# A minibinder against a DUF234 domain-containing protein

The binder covered a surface formed by a helix, a short strand and the adjoining loops of its target, a DUF234 domain-containing protein from Gammaproteobacteria. The sequence shown may be just one domain of that protein. All structures and effects on binding described here came from a structure prediction model, and none was measured in the laboratory.

Target sequence: MKSGILHALEKSLDRIYNNYPVENEIDFQSVLFGELYKQFPDAIIRFEHRLKSDYQSYARRGSITKNRKSRVDLHLSYASQTIVVELKYFKGSSLEERTDMLADIAKVERIVEAKEANEGFCIHLVKEGIISRLPSEIETKKYEMKVGRWDYNFEIKGIYEVNSTKALCGRSFIVHHIK

Starting binder, 63 residues: QEKKITVEFKNGKSIVRFIISKNKKGKPDYYIQFVTKDGKVTPKQKLSKKRFKKFAKVFKQLQ

Computed backbone of the complex, before any changes:
């Protein structure tokens, strides 16, 4: 499963470089979907898939949190395995965007921990400036932060290296695999 | 019978369908649907027009 996902991502980035402009998250999602289906031809792929529970890592400041079923960008069922994918296309390198990247990891950890998926991937297409502001490693840590209009409250239980691969549109991608 | 347009893309025996059908108000709804290699047909999943067009374009290019 992991090698196939990474191969589809690699092919998606080749396509973006050569002939498919990506200006937003839907463009990125579209190219990745096509390559995922090619890599896993018998897969069932759901978009904006609603899960069974609330895995949200943040709320708008001052709001009352309600138990709402979370959504993931892609939900893939293949050979009796379930994979969830969270995608982000970052336009900038703000603290909010960097925090959202960490929040995605925590969300996917809870989804896998709850066994709504066997594995998960966080795939973030980022500006170079975000990479320079990230540590080389994401550690096990609880985050309670106020950033902009958001209250973040989440925990990362794993340890992840922050490795980037340069995409040609002046961006890089960062992949975190959660199992 | 409702007017319905279906375009299929094959990958081996598996099929993805891009479906346009008119709703009761006469406006188009856009769906994606999978057919597995053993013939199981998944429920249609409604897509926005924008996502439908982007996905269909990608699949056309993959052929």
């Amino acid at each position: 499963m992991k090698s196939g996902i990474l191969h589809a991502l690699e092919k998606s980035l080749d396509r973006i470089y050569n002939n498919y402009p990506v200006e937003n998250e839907i463009d990125f999602q579209s190219v990745l979907f096509g390559e995922l289906y090619k890599q896993f031809p018998d897969a069932i792929i759901r978009f904006e898939h609603r899960l069974k529970s609330d895995y949200q890592s943040y709320a708008r400041r001052g709001s009352i949190t309600k138990n709402r079923k979370s959504r993931v960008d892609l939900h893939l069922s293949y050979a009796s395995q379930t994979i969830v994918v969270e995608l982000k296309y970052f336009k900038g390198s703000s603290l909010e965007e960097r925090t959202d990247m960490l929040a995605d990891i925590a969300k996917v950890e809870r989804i896998v921990e709850a066994k709504e998926a066997n594995e998960g991937f966080c795939i973030h297409l980022v500006k170079e400036g975000i990479i320079s502001r990230l540590p080389s490693e994401i550690e096990t840590k609880k985050y309670e932060m106020k950033v902009g209009r958001w209250d973040y409250n989440f925990e990362i239980k794993g340890i992840y290296e922050v490795n980037s691969t340069k995409a040609l549109c002046g961006r890089s991608f960062i992949v975190h695999h959660i199992k | 019978q409702e007017k319905k347009i279906t375009v299929e893309f094959k990958n081996g025996k598996s099929i993805v369908r891009f479906i346009i059908s008119k709703n009761k108000k006469g406006k188009p709804d856009y769906y994606i649907q999978f057919v597995t290699k053993d013939g199981k047909v998944t429920p249609k999943q409604k897509l926005s027009k924008k996502r439908f067009k982007k996905f269909a374009k990608v699949f056309k290019q993959l052929q």

The target's helix presented F33 and Y37, with I26, D27 and Q29 toward one end. A loop carrying P41 and D42 led into the strand, I44 to F47. The binder met this surface with its own strands, loops and helix. Each candidate added mutations to the template, meaning the best design so far, and was compared with it.

## I32L and R51E

The pair I32L and R51E was predicted to weaken binding severely. In the template, I32 on the binder's third strand lay against target F33 and F47, while R51 on its helix hydrogen-bonded to target Q29 and formed a salt bridge with E48. Glutamate would put a negative charge beside E48, a plausible source of harm. However, the candidate could not be placed reliably, and the leucine may also have contributed.

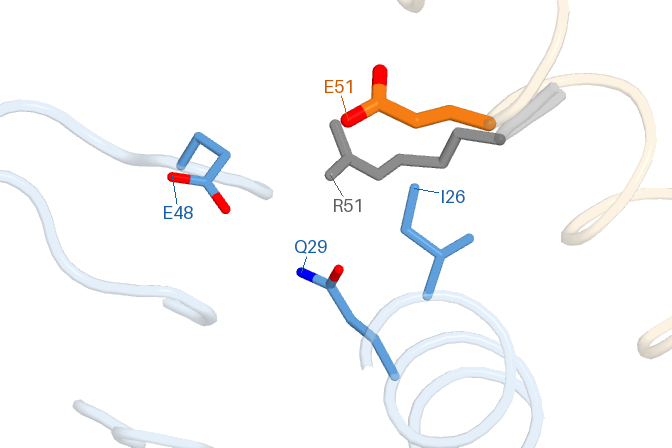
Binder R51E near target I26, Q29 and E48, with the old side chain in gray, the new one in orange and target residues in blue. Here and below, any dashes link polar atoms that lie close in one sampled model; only those that persist from model to model count as bonds in the text.

## R51Y and Q61M

With R51Y and Q61M, the candidate was inferior by the score. Y51 rested on target I26 and F47 and hydrogen-bonded to Q29 and E48, but the salt bridge was gone. M61, late in the binder's helix, touched target Y20 as glutamine had. Binder F55 and L62 lost contact with target Q29 and R15, respectively. The lost charge pair may have outweighed the added packing, although neither mutation was tested alone.

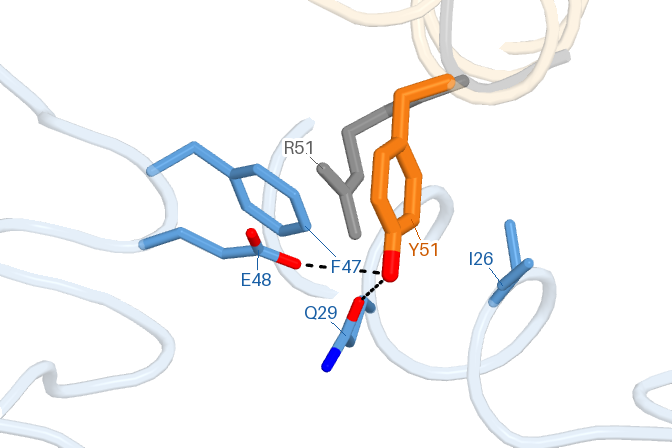
Binder R51Y among target I26, Q29, F47 and E48.

## Q61V

Q61V was expected to leave affinity about the same. The shorter valine gave up the contact with target Y20, and neighboring binder L62 traded target R15 for K38. Position 61 therefore seemed to contribute little, and the template was kept.

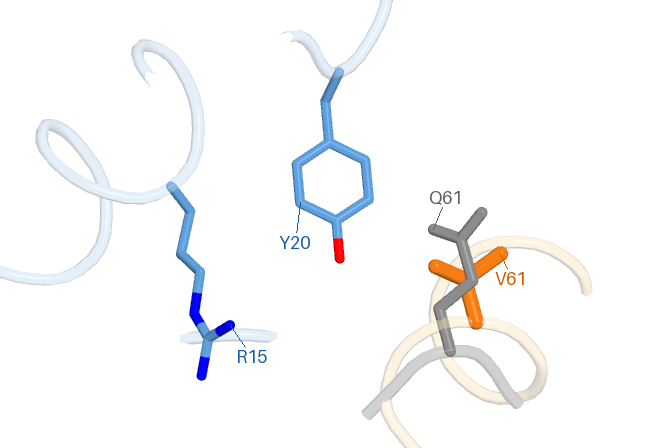
Binder Q61V with target R15 and Y20.

## S14L and I32V

Combining S14L with I32V was predicted to destabilize the complex greatly. S14, on the binder's second strand, had hydrogen-bonded to target D42 and the backbone of P41, which a leucine side chain cannot do. Valine also offered less bulk than isoleucine toward target F33 and F47. With no dependable pose for this candidate, both explanations remained conjecture.

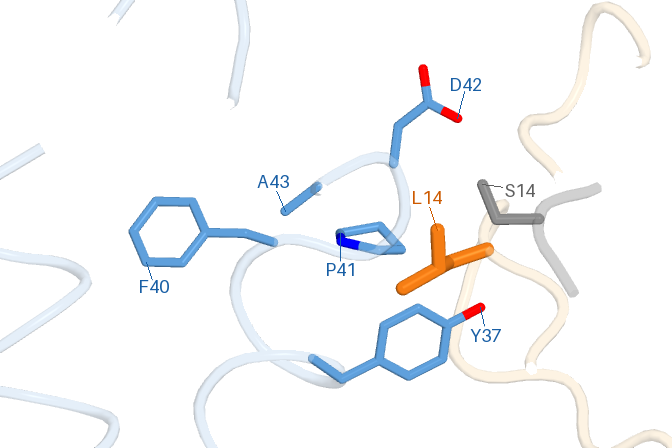
Binder S14L, with the variant laid onto the earlier design's pose, beside target Y37, F40, P41, D42 and A43.

## V16N and I32T

The mutations V16N and I32T were expected to reduce affinity. V16, on the binder's second strand, had packed against target Y37 and hydrogen-bonded to it through the backbone. Both mutations put polar groups where nonpolar side chains had met aromatic rings, probably a poor match. The binding pose was again uncertain.

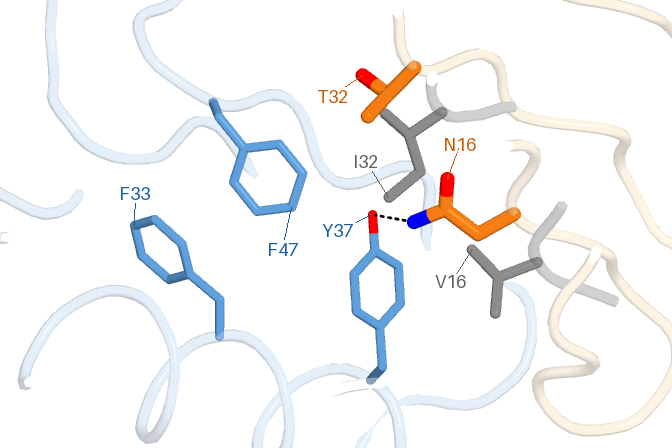
Binder V16N and I32T with target F33, Y37 and F47.

## F34Q and Q45N

Together, F34Q and Q45N were predicted to strengthen binding greatly. F34, on the binder's third strand, had packed against target F33, Y37 and I45. Glutamine instead hydrogen-bonded to the backbone of target A43 and I45. In the following binder loop, N45 preserved glutamine's packing on target R46 and F47 and its hydrogen bond to the F47 backbone.

Nearby contacts shifted too. Binder V16 reached target F33, and the backbones of binder N11 and S14 bonded to target Y37, while V16's backbone bond to Y37 and bonds from binder S14 and K37 to the target's loop were lost. An amide satisfying exposed backbone groups was an appealing explanation, but the gain belonged to the pair. Both mutations entered the template.

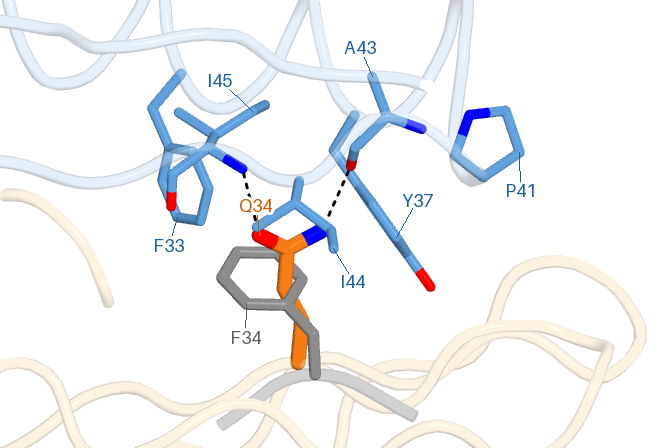
Binder F34Q among target F33, Y37, P41, A43, I44 and I45.

## S14L and F55M

The candidate bearing S14L and F55M was far inferior by the score. L14 still touched target Y37 but lost serine's hydrogen bonds to Y37 and D42 and its contact with P41. Binder N11 also lost contacts with target Y37 and P41. In the binder's helix, M55 retained target S30, F33 and F47 but no longer reached Q29. New packing elsewhere, including binder K57 and V58 on target Y20, did not compensate. Both candidates containing S14L fared badly, which cast suspicion on it without isolating it.

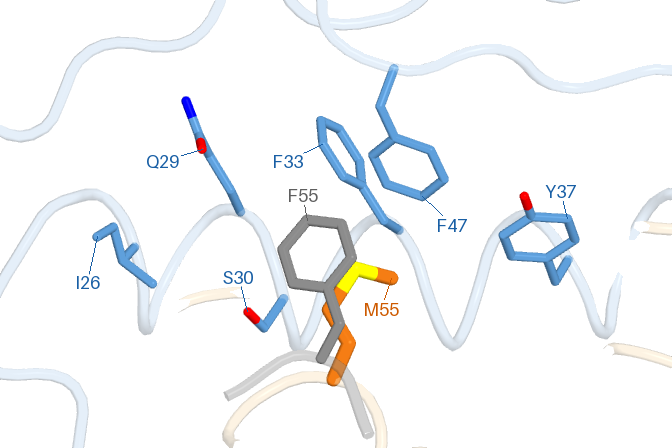
Binder F55M among target I26, Q29, S30, F33, Y37 and F47.

## K54R

No appreciable change in binding was predicted for K54R. At this position in the binder's helix, arginine reproduced lysine's packing on target I26 and D27 and its salt bridge with D27. Either positive side chain seemed adequate, and the template kept lysine.

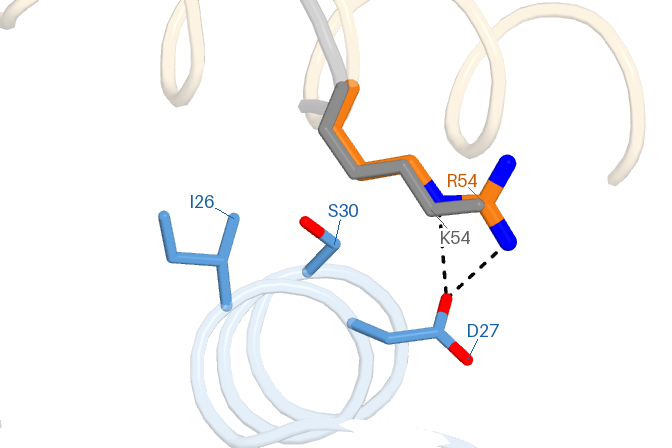
Binder K54R beside target I26, D27 and S30.

## N45I

On its own, N45I was predicted to weaken binding. Isoleucine still lay against target R46 and F47, but it could not supply the hydrogen bond to the F47 backbone. Binder V16, K40 and R51 also lost contacts with target F33, I44 and Q29, respectively. The amide may thus have helped to seat the binder as a whole.

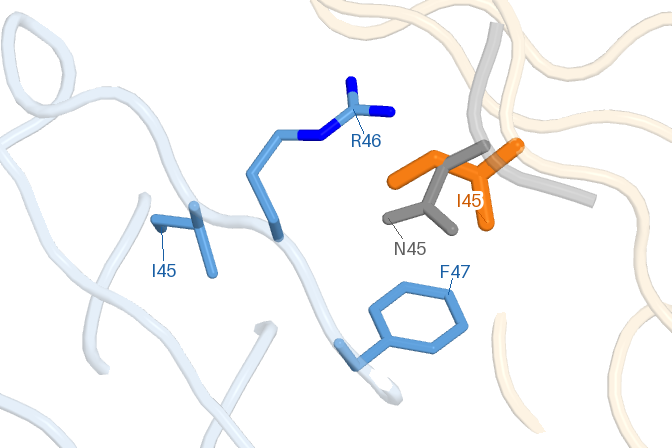
Binder N45I next to target I45, R46 and F47.

## K37R and K54I

A large reduction in affinity was expected from K37R with K54I. In the binder's loop, R37 kept lysine's salt bridge with target D42, though not its packing. I54 touched only target I26, abandoning the salt bridge with D27. Binder N11 lost its backbone bond to target Y37, and binder V16 left target F33. Removing the charge at 54 was the likelier cause, but the mutations were not separated.

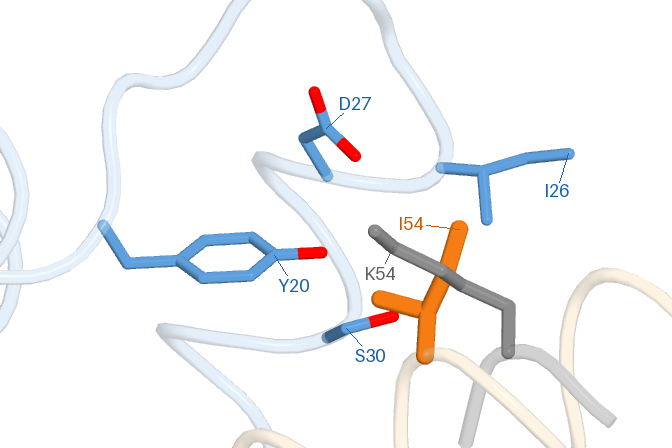
Binder K54I with target Y20, I26, D27 and S30.

## Q34R and N45H

Introducing Q34R and N45H was predicted to destabilize the complex severely. Both replaced amides that had hydrogen-bonded to the target's backbone, at A43, I45 and F47. The longer arginine and the histidine ring may have been unable to match that geometry, but the pose was too uncertain to tell.

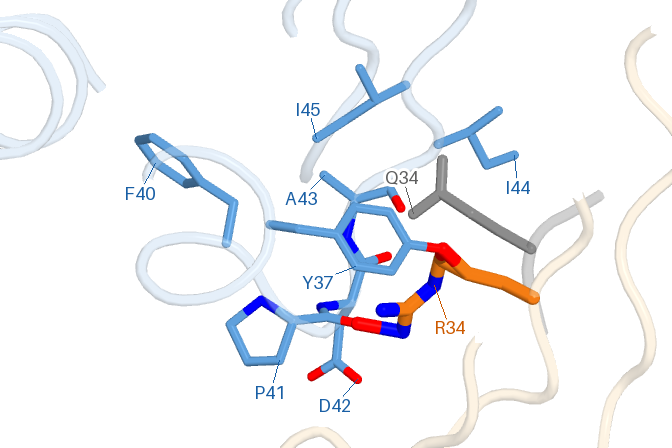
Binder Q34R near target Y37, F40, P41, D42, A43, I44 and I45.

## K37S

The single mutation K37S was expected to enhance affinity. Lysine had leaned on target D42 and formed a salt bridge with it, whereas serine hydrogen-bonded to D42 through both its side chain and its backbone. A compact hydroxyl and a backbone NH may hold a carboxylate more precisely than a long, flexible lysine. S37 was carried into the template.

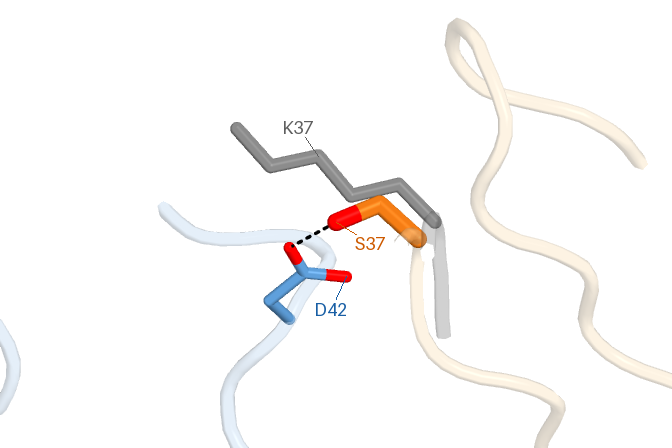
Binder K37S beside target D42.

## I15L and S37D

I15L together with S37D was far inferior by the score. On the binder's second strand, L15 maintained the backbone hydrogen bond to target Y37. D37, however, lost serine's hydrogen bonds and brought a negative charge close to target D42. Repulsion was the most plausible cause, though an effect of the leucine could not be excluded.

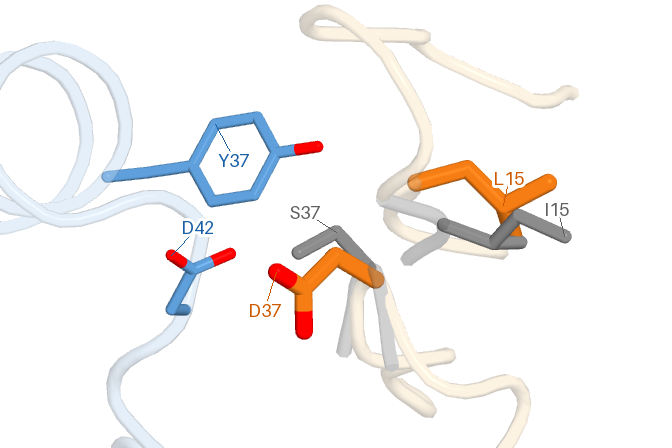
Binder S37D and I15L with target Y37 and D42.

## K50E and L62M

With K50E and L62M, predicted binding was essentially unchanged. E50, early in the binder's helix, touched target I26 just as lysine had. At the far end, M62 kept the packing on target Y20 and G34 and extended it to E35 and K38, while losing a backbone hydrogen bond to K38. Neither mutation was adopted.

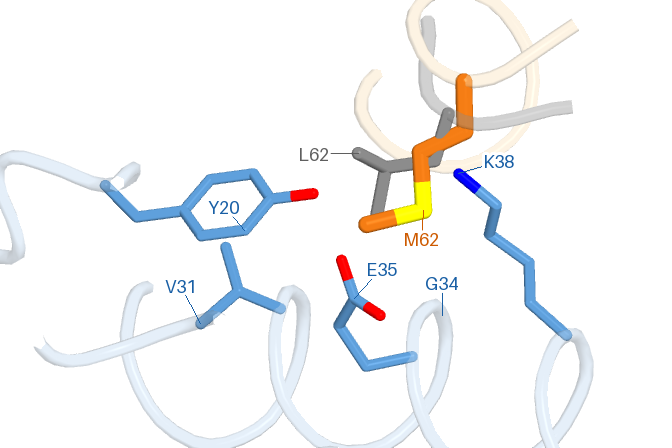
Binder L62M among target Y20, V31, G34, E35 and K38.

## T36V and N45D

The combination of T36V and N45D was predicted to weaken binding sharply. Binder loop residue T36 had only grazed target D42 and I44, and valine packed against D42. D45 gained a salt bridge with target R46 and retained a hydrogen bond to the F47 backbone, but stopped packing on F47. Binder P43 lost its backbone bond to target R46, and binder N11 and V16 lost contacts with target Y37 and F33. The salt bridge may have come at the cost of the surrounding fit, or the valine may have been responsible.

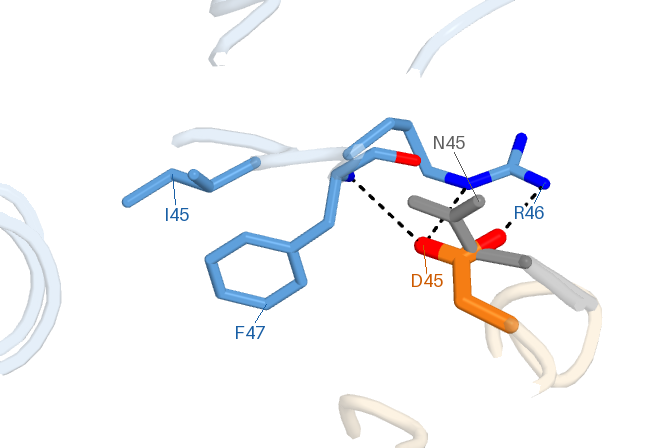
Binder N45D next to target I45, R46 and F47.

## K50E

Alone, K50E was expected to reduce affinity. Both side chains touched target I26, so the contacts did not explain the loss. Charge reversal near the acidic target residues D27 and E48 was one possibility. The result also suggested that L62M had offset this penalty in the earlier pair.

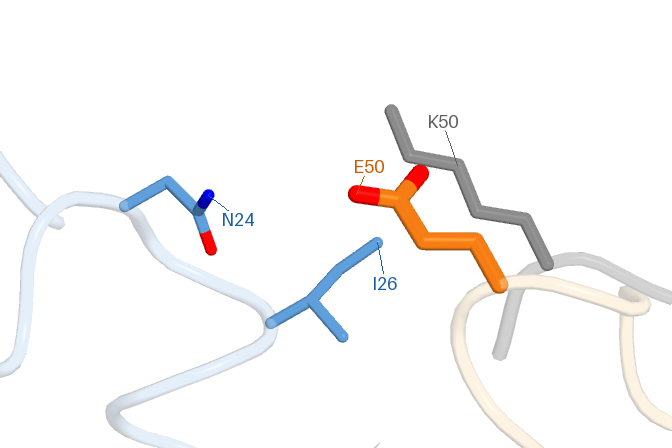
Binder K50E with target N24 and I26.

## What the predictions favored on this target

The best design carried F34Q, K37S and Q45N. It was far superior to the starting binder by the score, and its interface was predicted with confidence.

Final binder: QEKKITVEFKNGKSIVRFIISKNKKGKPDYYIQQVTSDGKVTPKNKLSKKRFKKFAKVFKQLQ

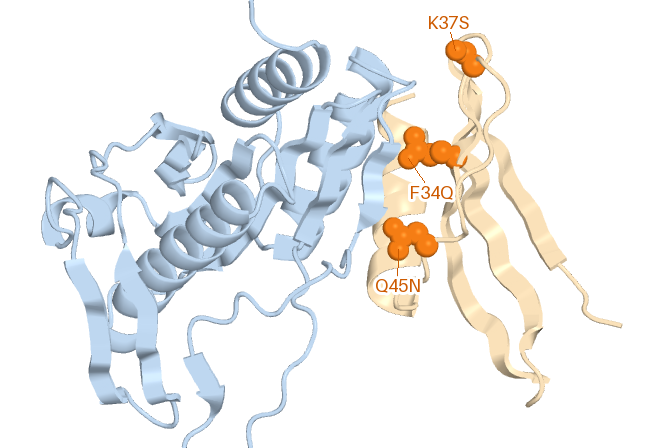
The final complex, with the target in pale blue, the binder in pale orange and the side chains that differ from the start as orange spheres.

The predictions favored a nonpolar center, with binder V16, I32, F55 and F59 covering target F33, Y37 and F47, and the binder's backbone around N11 to I15 hydrogen-bonding to Y37. Beside it, they favored neutral polar side chains: glutamine at binder 34 and asparagine at 45 for the target's exposed backbone, and serine at 14 and 37 by the target's P41–D42 loop. Positive charges suited the binder's helix, with R51 facing target E48, lysine or arginine at 54 facing D27, and lysine at 50. Binder position 61 tolerated valine, and 62 appeared to accept methionine.

The clearest mutations to avoid, each tested alone, were isoleucine at binder 45 and glutamate at 50. Evidence from pairs also argued against acidic residues at binder 37, 45 or 51, leucine at 14, arginine at 34, loss of the charge at 51 or 54, and departures from isoleucine at 32.